# Side-chain replacements in a minibinder against pregnancy-specific beta-1-glycoprotein 3

The target is an Ig-like C2-type domain of human pregnancy-specific beta-1-glycoprotein 3.

Target sequence: PKPSISSSNLYPREDMEAVSLTCDPETPDASYLWWMNGQSLPMTHSLQLSKNKRTLFLFGVTKYTAGPYECEIRNPVSASRSDPVTLN

Starting binder sequence: SNEIGLSEAEKRAKYKRVFDGFLPFLKLMYKDWMADDELSEEEVKNQIREILVANTIKKFGAGANKKLIEEVFDENFKLIKQ

The predicted pose of the binder on its target:
Amino acid sequence: PKPSISSSNLYPREDMEAVSLTCDPETPDASYLWWMNGQSLPMTHSLQLSKNKRTLFLFGVTKYTAGPYECEIRNPVSASRSDPVTLN
Amino acid sequence: SNEIGLSEAEKRAKYKRVFDGFLPFLKLMYKDWMADDELSEEEVKNQIREILVANTIKKFGAGANKKLIEEVFDENFKLIKQ
């Protein structure tokens, strides 16, 4: 099935300091990849991944880090990418 | 952003509010990174400190007091470990 991105808050505002995005569903023996603006995720202090890469932590959401975000779940026989999610 | 004229106590309070907003996610990151046998607690602590400091400075601009941000972090680090 196609993965989806869930967010701790889809509509962060200036009073929201951090947001997490999770690639669902949790899929044993799979790997997770993330894309921002159609490109591989930049490594910054504001964008941090969990060790298994299923969760993306966003610290201080800005217009430059609002997305769109996509995640992809891969296993040895398939890969499937989510619809994009943009934070507002 | 508007740090001019603020007392040290007022600045510390603002930095603590940022810390508190990050705290639920910093706890998850700490737990996740500490499960990695290749990283020491000091290495994990330093990485999390850098995340907080960099993002607090970005929020409040060039007038932000890095030393005070670090003091707030160090004073509250035990909360991340809980």

Structures and binding changes alike are computed rather than measured, reflecting a model's assessment of each variant's interface.

## The first helix against the target's strands

The first design, M29F in the binder's first helix, is predicted to stabilize the complex greatly. Met29 lies against target Gln48, Phe57 and Phe59, whereas the new ring settles on Phe57 alone. Elsewhere, binder Phe22 reaches target Gly60, and binder Glu38 forms a salt bridge with target Lys51 as binder Asp36 stops packing there. A rigid aromatic partner may suit Phe57 better than a flexible methionine does. This design becomes the current lead.

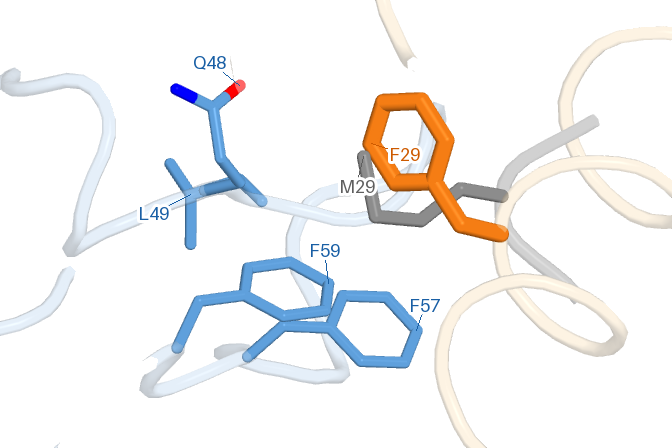
M29F, with the old side chain in gray, the new one in orange, and target Gln48, Leu49, Phe57 and Phe59 in blue. Each close-up shows one of several predicted models, with close polar atoms joined by dashes; the discussion ignores those that don't recur across predictions.

One helical turn earlier, F25T is expected to help. Phe25 spreads across target Ser8, Ala18, Val19, Ser20, Phe57 and Phe59. Threonine retains Ala18 and both rings and adds a hydrogen bond to the Ala18 backbone, while binder Trp33 gains one to the backbone of target Leu49. The smaller, polar residue may let the helix sit where these bonds can form, and it is carried forward.

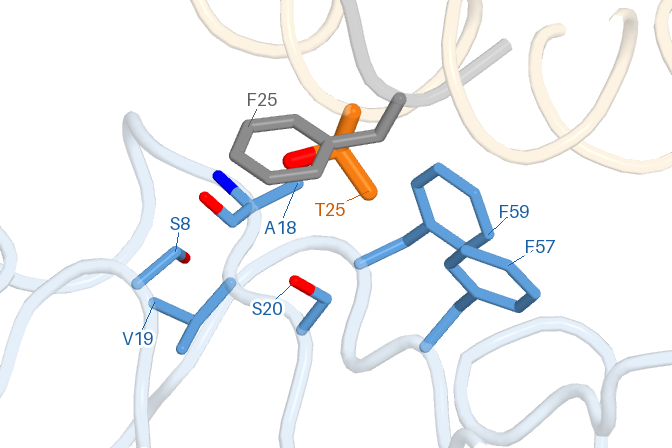
F25T beside target Ser8, Ala18, Val19, Ser20, Phe57 and Phe59.

The replacement F22E, in the same helix, is predicted to destabilize the complex. Phe22 covers target Glu17, Ala18, Phe59 and Gly60, but glutamate touches only Phe59, and binder Thr25 loses its hydrogen bond to Ala18. A carboxylate probably makes a poor substitute for a ring on this partly nonpolar patch, especially near the acidic Glu17. Phe22 stays.

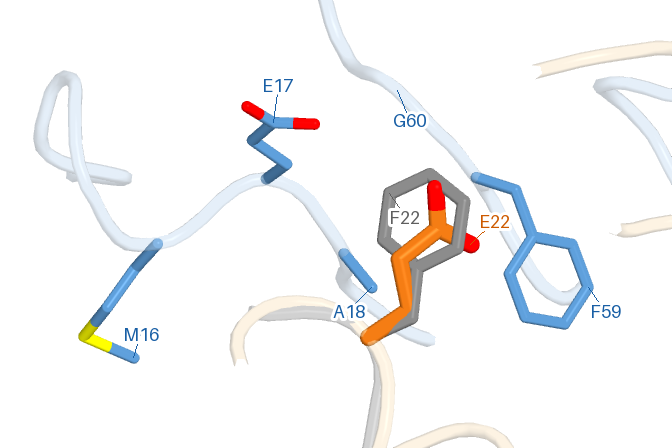
F22E with target Met16, Glu17, Ala18, Phe59 and Gly60.

## Around target Asp15, Met16 and Phe59

In the binder's second helix, K59R is expected to make little difference. Lys59 forms a salt bridge with target Asp15 and a hydrogen bond to its backbone. Arginine preserves the hydrogen bond but exchanges the salt bridge for packing against Asp15 and neighboring Met16. The exchange appears even, and the current lead is unchanged.

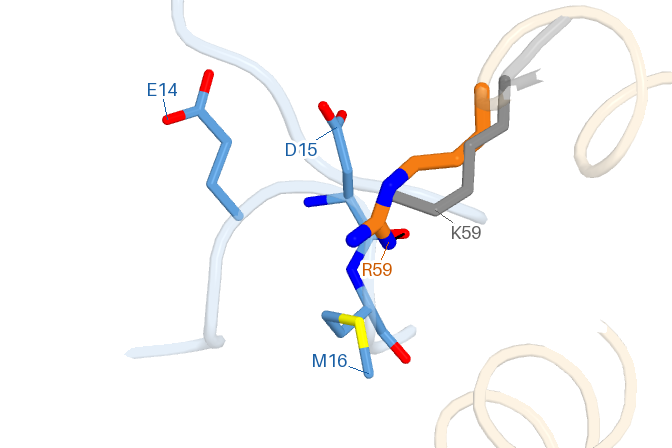
K59R near target Glu14, Asp15 and Met16.

An aromatic residue at that position, K59Y, leaves predicted stability about the same. Tyrosine gives up both polar links to target Asp15 and rests against target Met16. The replacement is not adopted, but it suggests that the lysine's links bring little net benefit, as is common for charge pairs exposed to water.

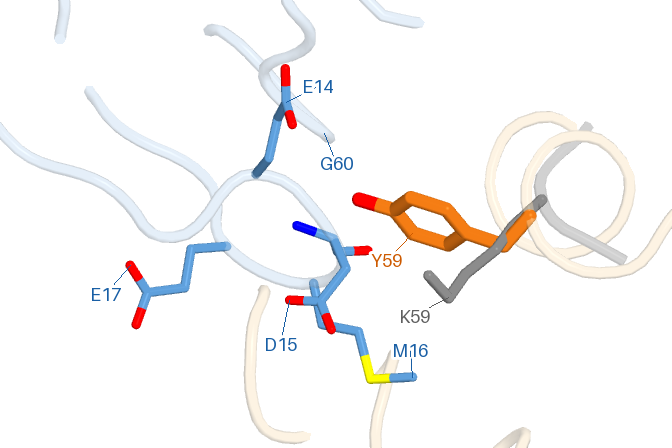
K59Y with target Asp15, Met16, Glu17 and Gly60.

R17A, in the first helix, is expected neither to help nor to hurt. Arginine only grazes target Met16, and alanine does the same. Since a long, charged side chain can be removed without evident cost, the position seems peripheral. The current lead keeps Arg17.

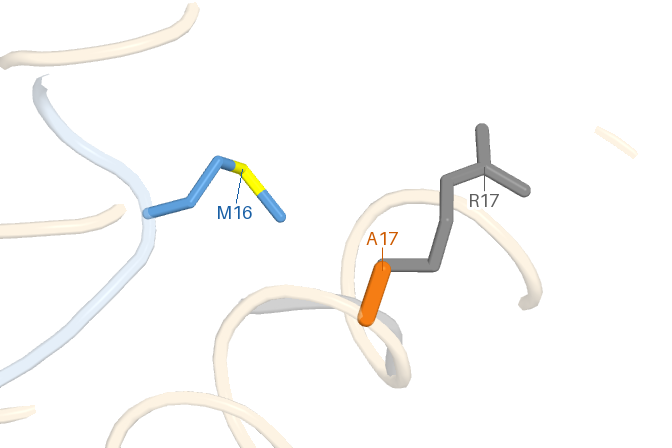
R17A next to target Met16.

The design carrying I51A, in the second helix, is predicted to destabilize the complex severely. Ile51 fits against target Gln48 and Phe59, while alanine contacts target His45 and Phe59. Binder Asn55 also loses its hydrogen bond to the His45 backbone, and binder Lys59 both links to target Asp15. The branched side chain probably fills space that sets the position of the helix, so shortening it disturbs contacts further along. Ile51 is retained.

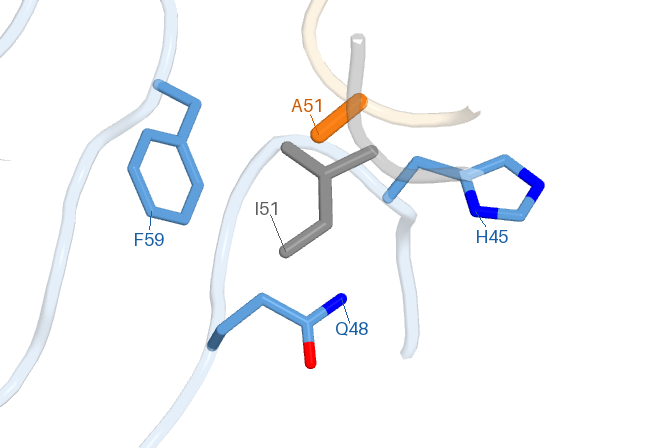
I51A facing target His45, Gln48 and Phe59.

Two turns along that helix, K59A is predicted to stabilize the complex. Alanine simply rests against target Asp15, without the lysine's salt bridge or hydrogen bond. Meanwhile, binder Val18 and Phe22 gain contact with target Met16, and binder Asn55 with target Ser46. Because lysine, arginine and tyrosine fare alike, the benefit plausibly comes from small size, which may let the surrounding residues close in. This design becomes the current lead.

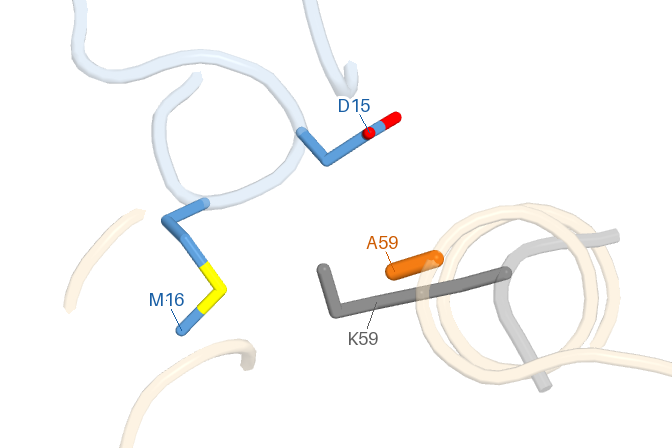
K59A beside target Asp15 and Met16.

## The target loop at Ser50 and Lys51

D32A, late in the first helix, is expected to hurt badly. Asp32 sits against target Ser50 and forms a hydrogen bond with the backbone of target Lys51. With alanine, the binder cannot be placed reliably on the target, so there are no new contacts to interpret. The aspartate may anchor this end of the helix through a bond that a methyl group cannot make, and it stays.

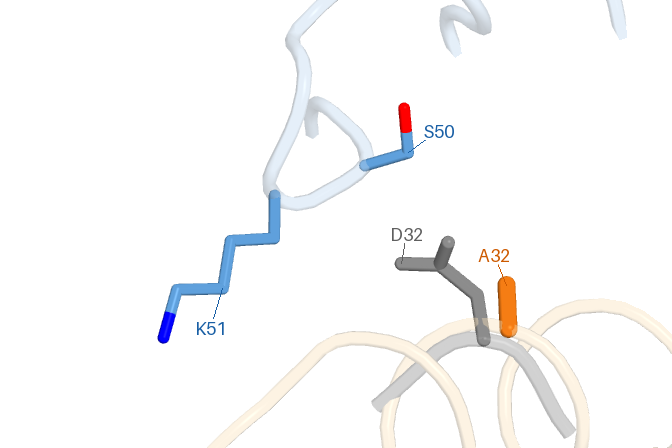
D32A with target Ser50 and Lys51.

In the binder loop that follows, D36G has essentially no predicted effect on stability. Asp36 lies against target Lys51 and forms a salt bridge with it, whereas glycine hardly reaches it. This charge pair appears dispensable, in contrast to the contacts of binder Asp32. The current lead remains as it is.

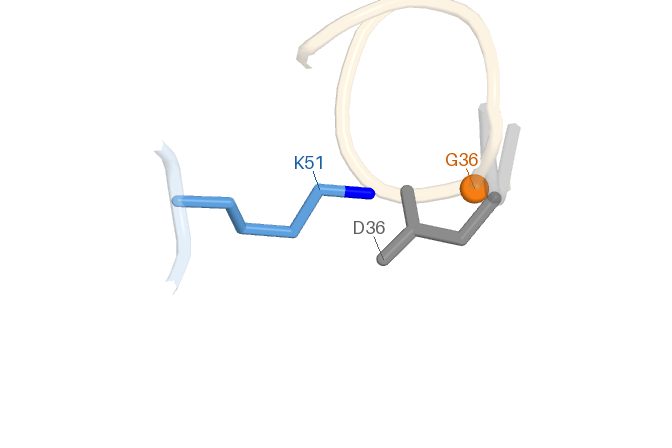
D36G near target Lys51.

## Nonpolar contacts at target Met16 and Phe59

The first-helix replacement V18F is expected to hurt. Val18 nestles against target Met16, but the larger ring only skims Met16 and adjacent Asp15. Binder Phe22 loses Met16 too, and binder Lys58 loses its salt bridge to Asp15 and its hydrogen bond to the backbone of target Gly60. The ring seems too bulky for this corner, so valine is kept.

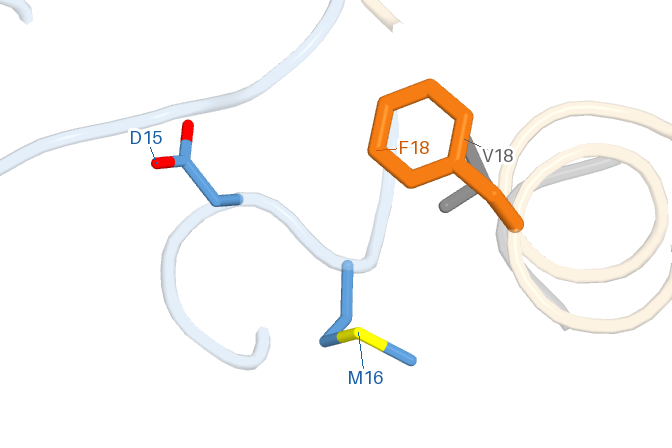
V18F alongside target Asp15 and Met16.

I51M, in the second helix, is predicted to destabilize the complex. Methionine keeps the isoleucine's contact with target Phe59 but not with Gln48, and binder Asn55 loses its hydrogen bonds to target His45 and Ser46. Taken with the alanine design, this suggests that the site needs the shape and bulk of isoleucine as well as its hydrophobicity. Ile51 again stays.

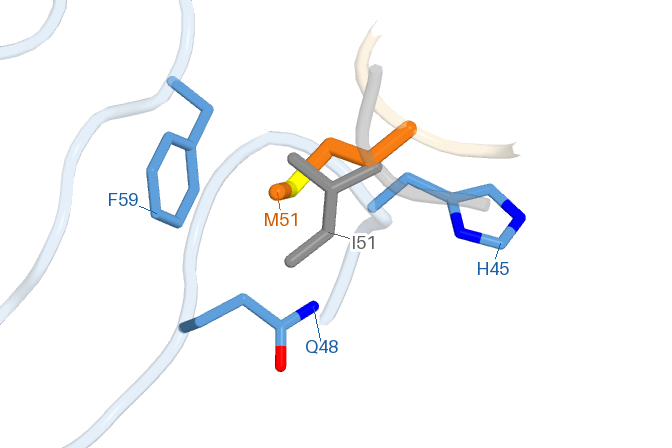
I51M with target His45, Gln48 and Phe59.

A positive charge in the first helix, F22R, is expected to hurt. In the current lead, Phe22 touches target Met16, Glu17, Ala18, Phe59 and Gly60. Arginine packs only against Ala18, although it adds a hydrogen bond to the Phe59 backbone, and binder Val18 loses Met16. With either charge disfavored, the broad nonpolar face of phenylalanine is probably what matters, and it is retained.

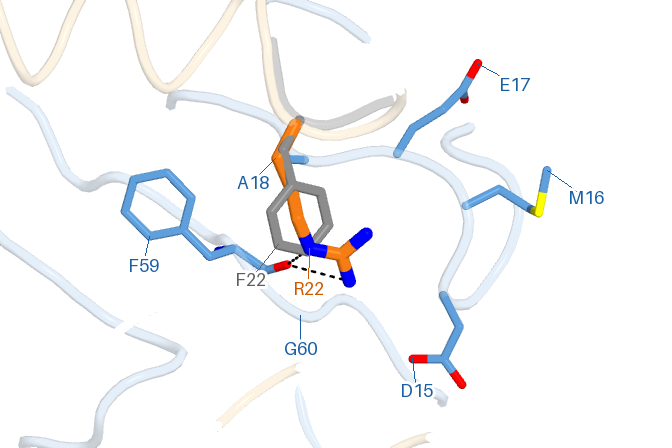
F22R among target Met16, Glu17, Ala18, Phe59 and Gly60.

## Target loops flanking the strands

E50Q, in the second helix, is predicted to leave the complex about as stable as before. Glutamate and glutamine both make only glancing contact with target His45, so the charge apparently matters little here. The replacement is not carried forward.

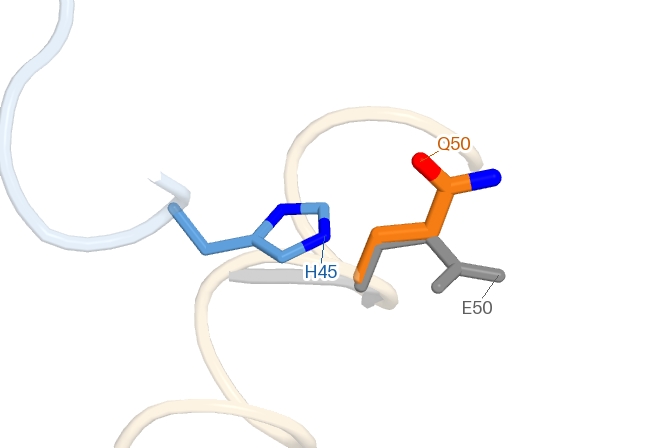
E50Q next to target His45.

For E38F, in the loop after the first helix, the expected effect is neutral. Glu38 scarcely meets target Lys51 in the current lead, whereas phenylalanine lies against it. The backbone of binder Ala35 gains a hydrogen bond to that lysine, but binder Asp36 loses its salt bridge. These changes may cancel, and Glu38 remains.

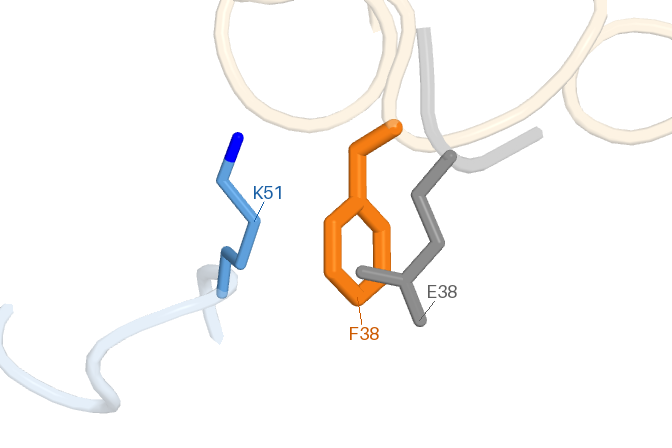
E38F beside target Lys51.

The design with N55Y, in the second helix, is predicted to destabilize the complex. Asn55 forms hydrogen bonds with target Ser46 and the His45 backbone, and lies against target Ser46 and Phe59. Tyrosine trades all of this for contact with target Gly60. Binder Gly21 also loses its backbone hydrogen bond with target Ala18, and binder Lys58 its links to target Asp15 and Gly60. The compact amide, which is kept, seems to fit a polar site that a large ring cannot.

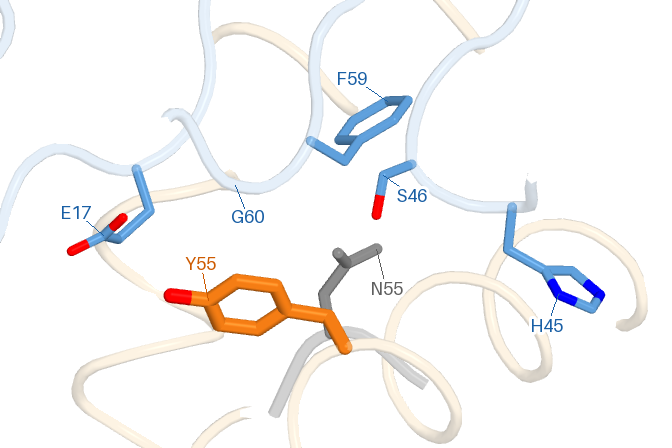
N55Y with target Glu17, His45, Ser46, Phe59 and Gly60.

W33E, near the end of the first helix, is expected to have little effect. Trp33 bonds to the backbone of target Leu49 and covers target Ser50 and Lys51, while glutamate merely brushes Lys51. Binder Phe29 picks up target Phe59, but it does so in several disfavored designs too, and the contacts do not explain this tolerance. The current lead keeps tryptophan.

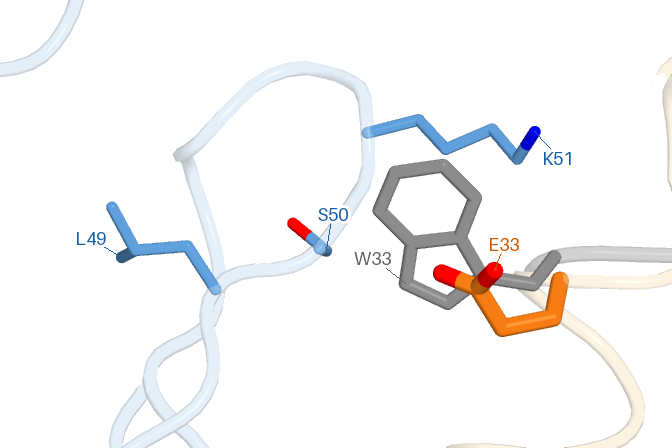
W33E facing target Leu49, Ser50 and Lys51.

Earlier in that helix, R17K is predicted neither to stabilize nor to destabilize the complex. Lysine meets target Met16 more fully than arginine does, but brings its positive charge close to target Arg13. Repulsion may offset the packing, or the position may simply matter little, as the alanine design suggests. Arg17 stays.

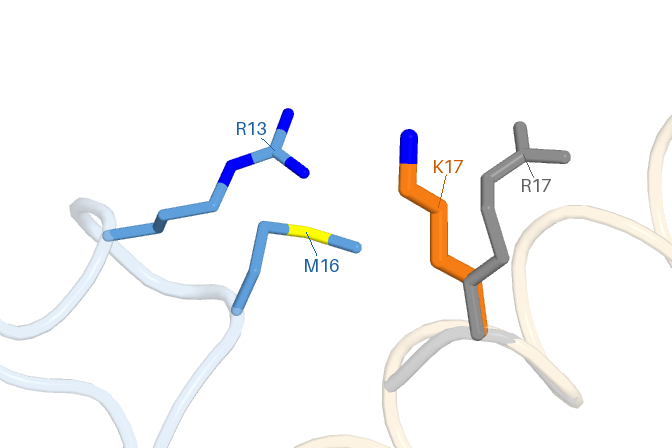
R17K near target Arg13 and Met16.

## The interface as a whole

The best design of the series combines M29F, F25T and K59A, and is predicted to form a far more stable complex than the starting binder, with a confidently modelled interface.

Final binder sequence: SNEIGLSEAEKRAKYKRVFDGFLPTLKLFYKDWMADDELSEEEVKNQIREILVANTIKAFGAGANKKLIEEVFDENFKLIKQ

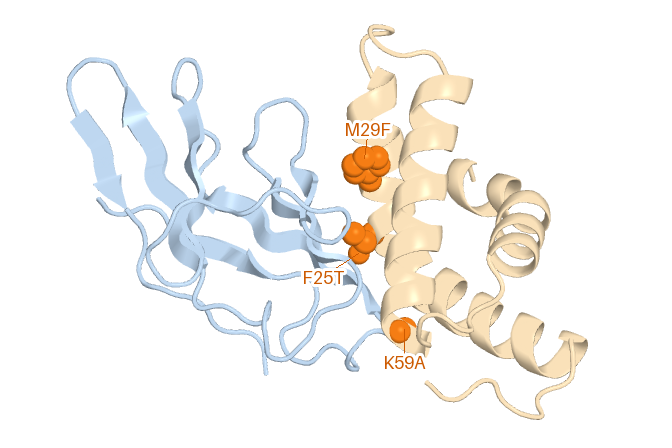
The final complex, with the target in pale blue, the binder in pale orange, and the side chains from M29F, F25T and K59A as orange spheres.

The predictions favor a binder that covers target Phe57, Phe59 and their neighbors with well-fitted, largely nonpolar side chains: aromatic rings at binder positions 22 and 29 and a branched isoleucine at 51, alongside the untested Leu26. They also favor compact polar residues that bond to the target's backbone, with binder Thr25 reaching Ala18, Asp32 reaching Lys51 and Asn55 reaching His45. Near target Asp15 and Met16, modest size is preferred, with valine at binder position 18 and alanine at 59.

Binder positions 17, 33, 36, 38 and 50 tolerate the replacements tried, and the salt bridges from positions 36 and 59 appear unnecessary. The changes to avoid, according to the predictions, are a charge at 22, a bulky ring at 18, 25 or 55, methionine at 29 or 51 and, above all, shortening Asp32 or Ile51 to alanine.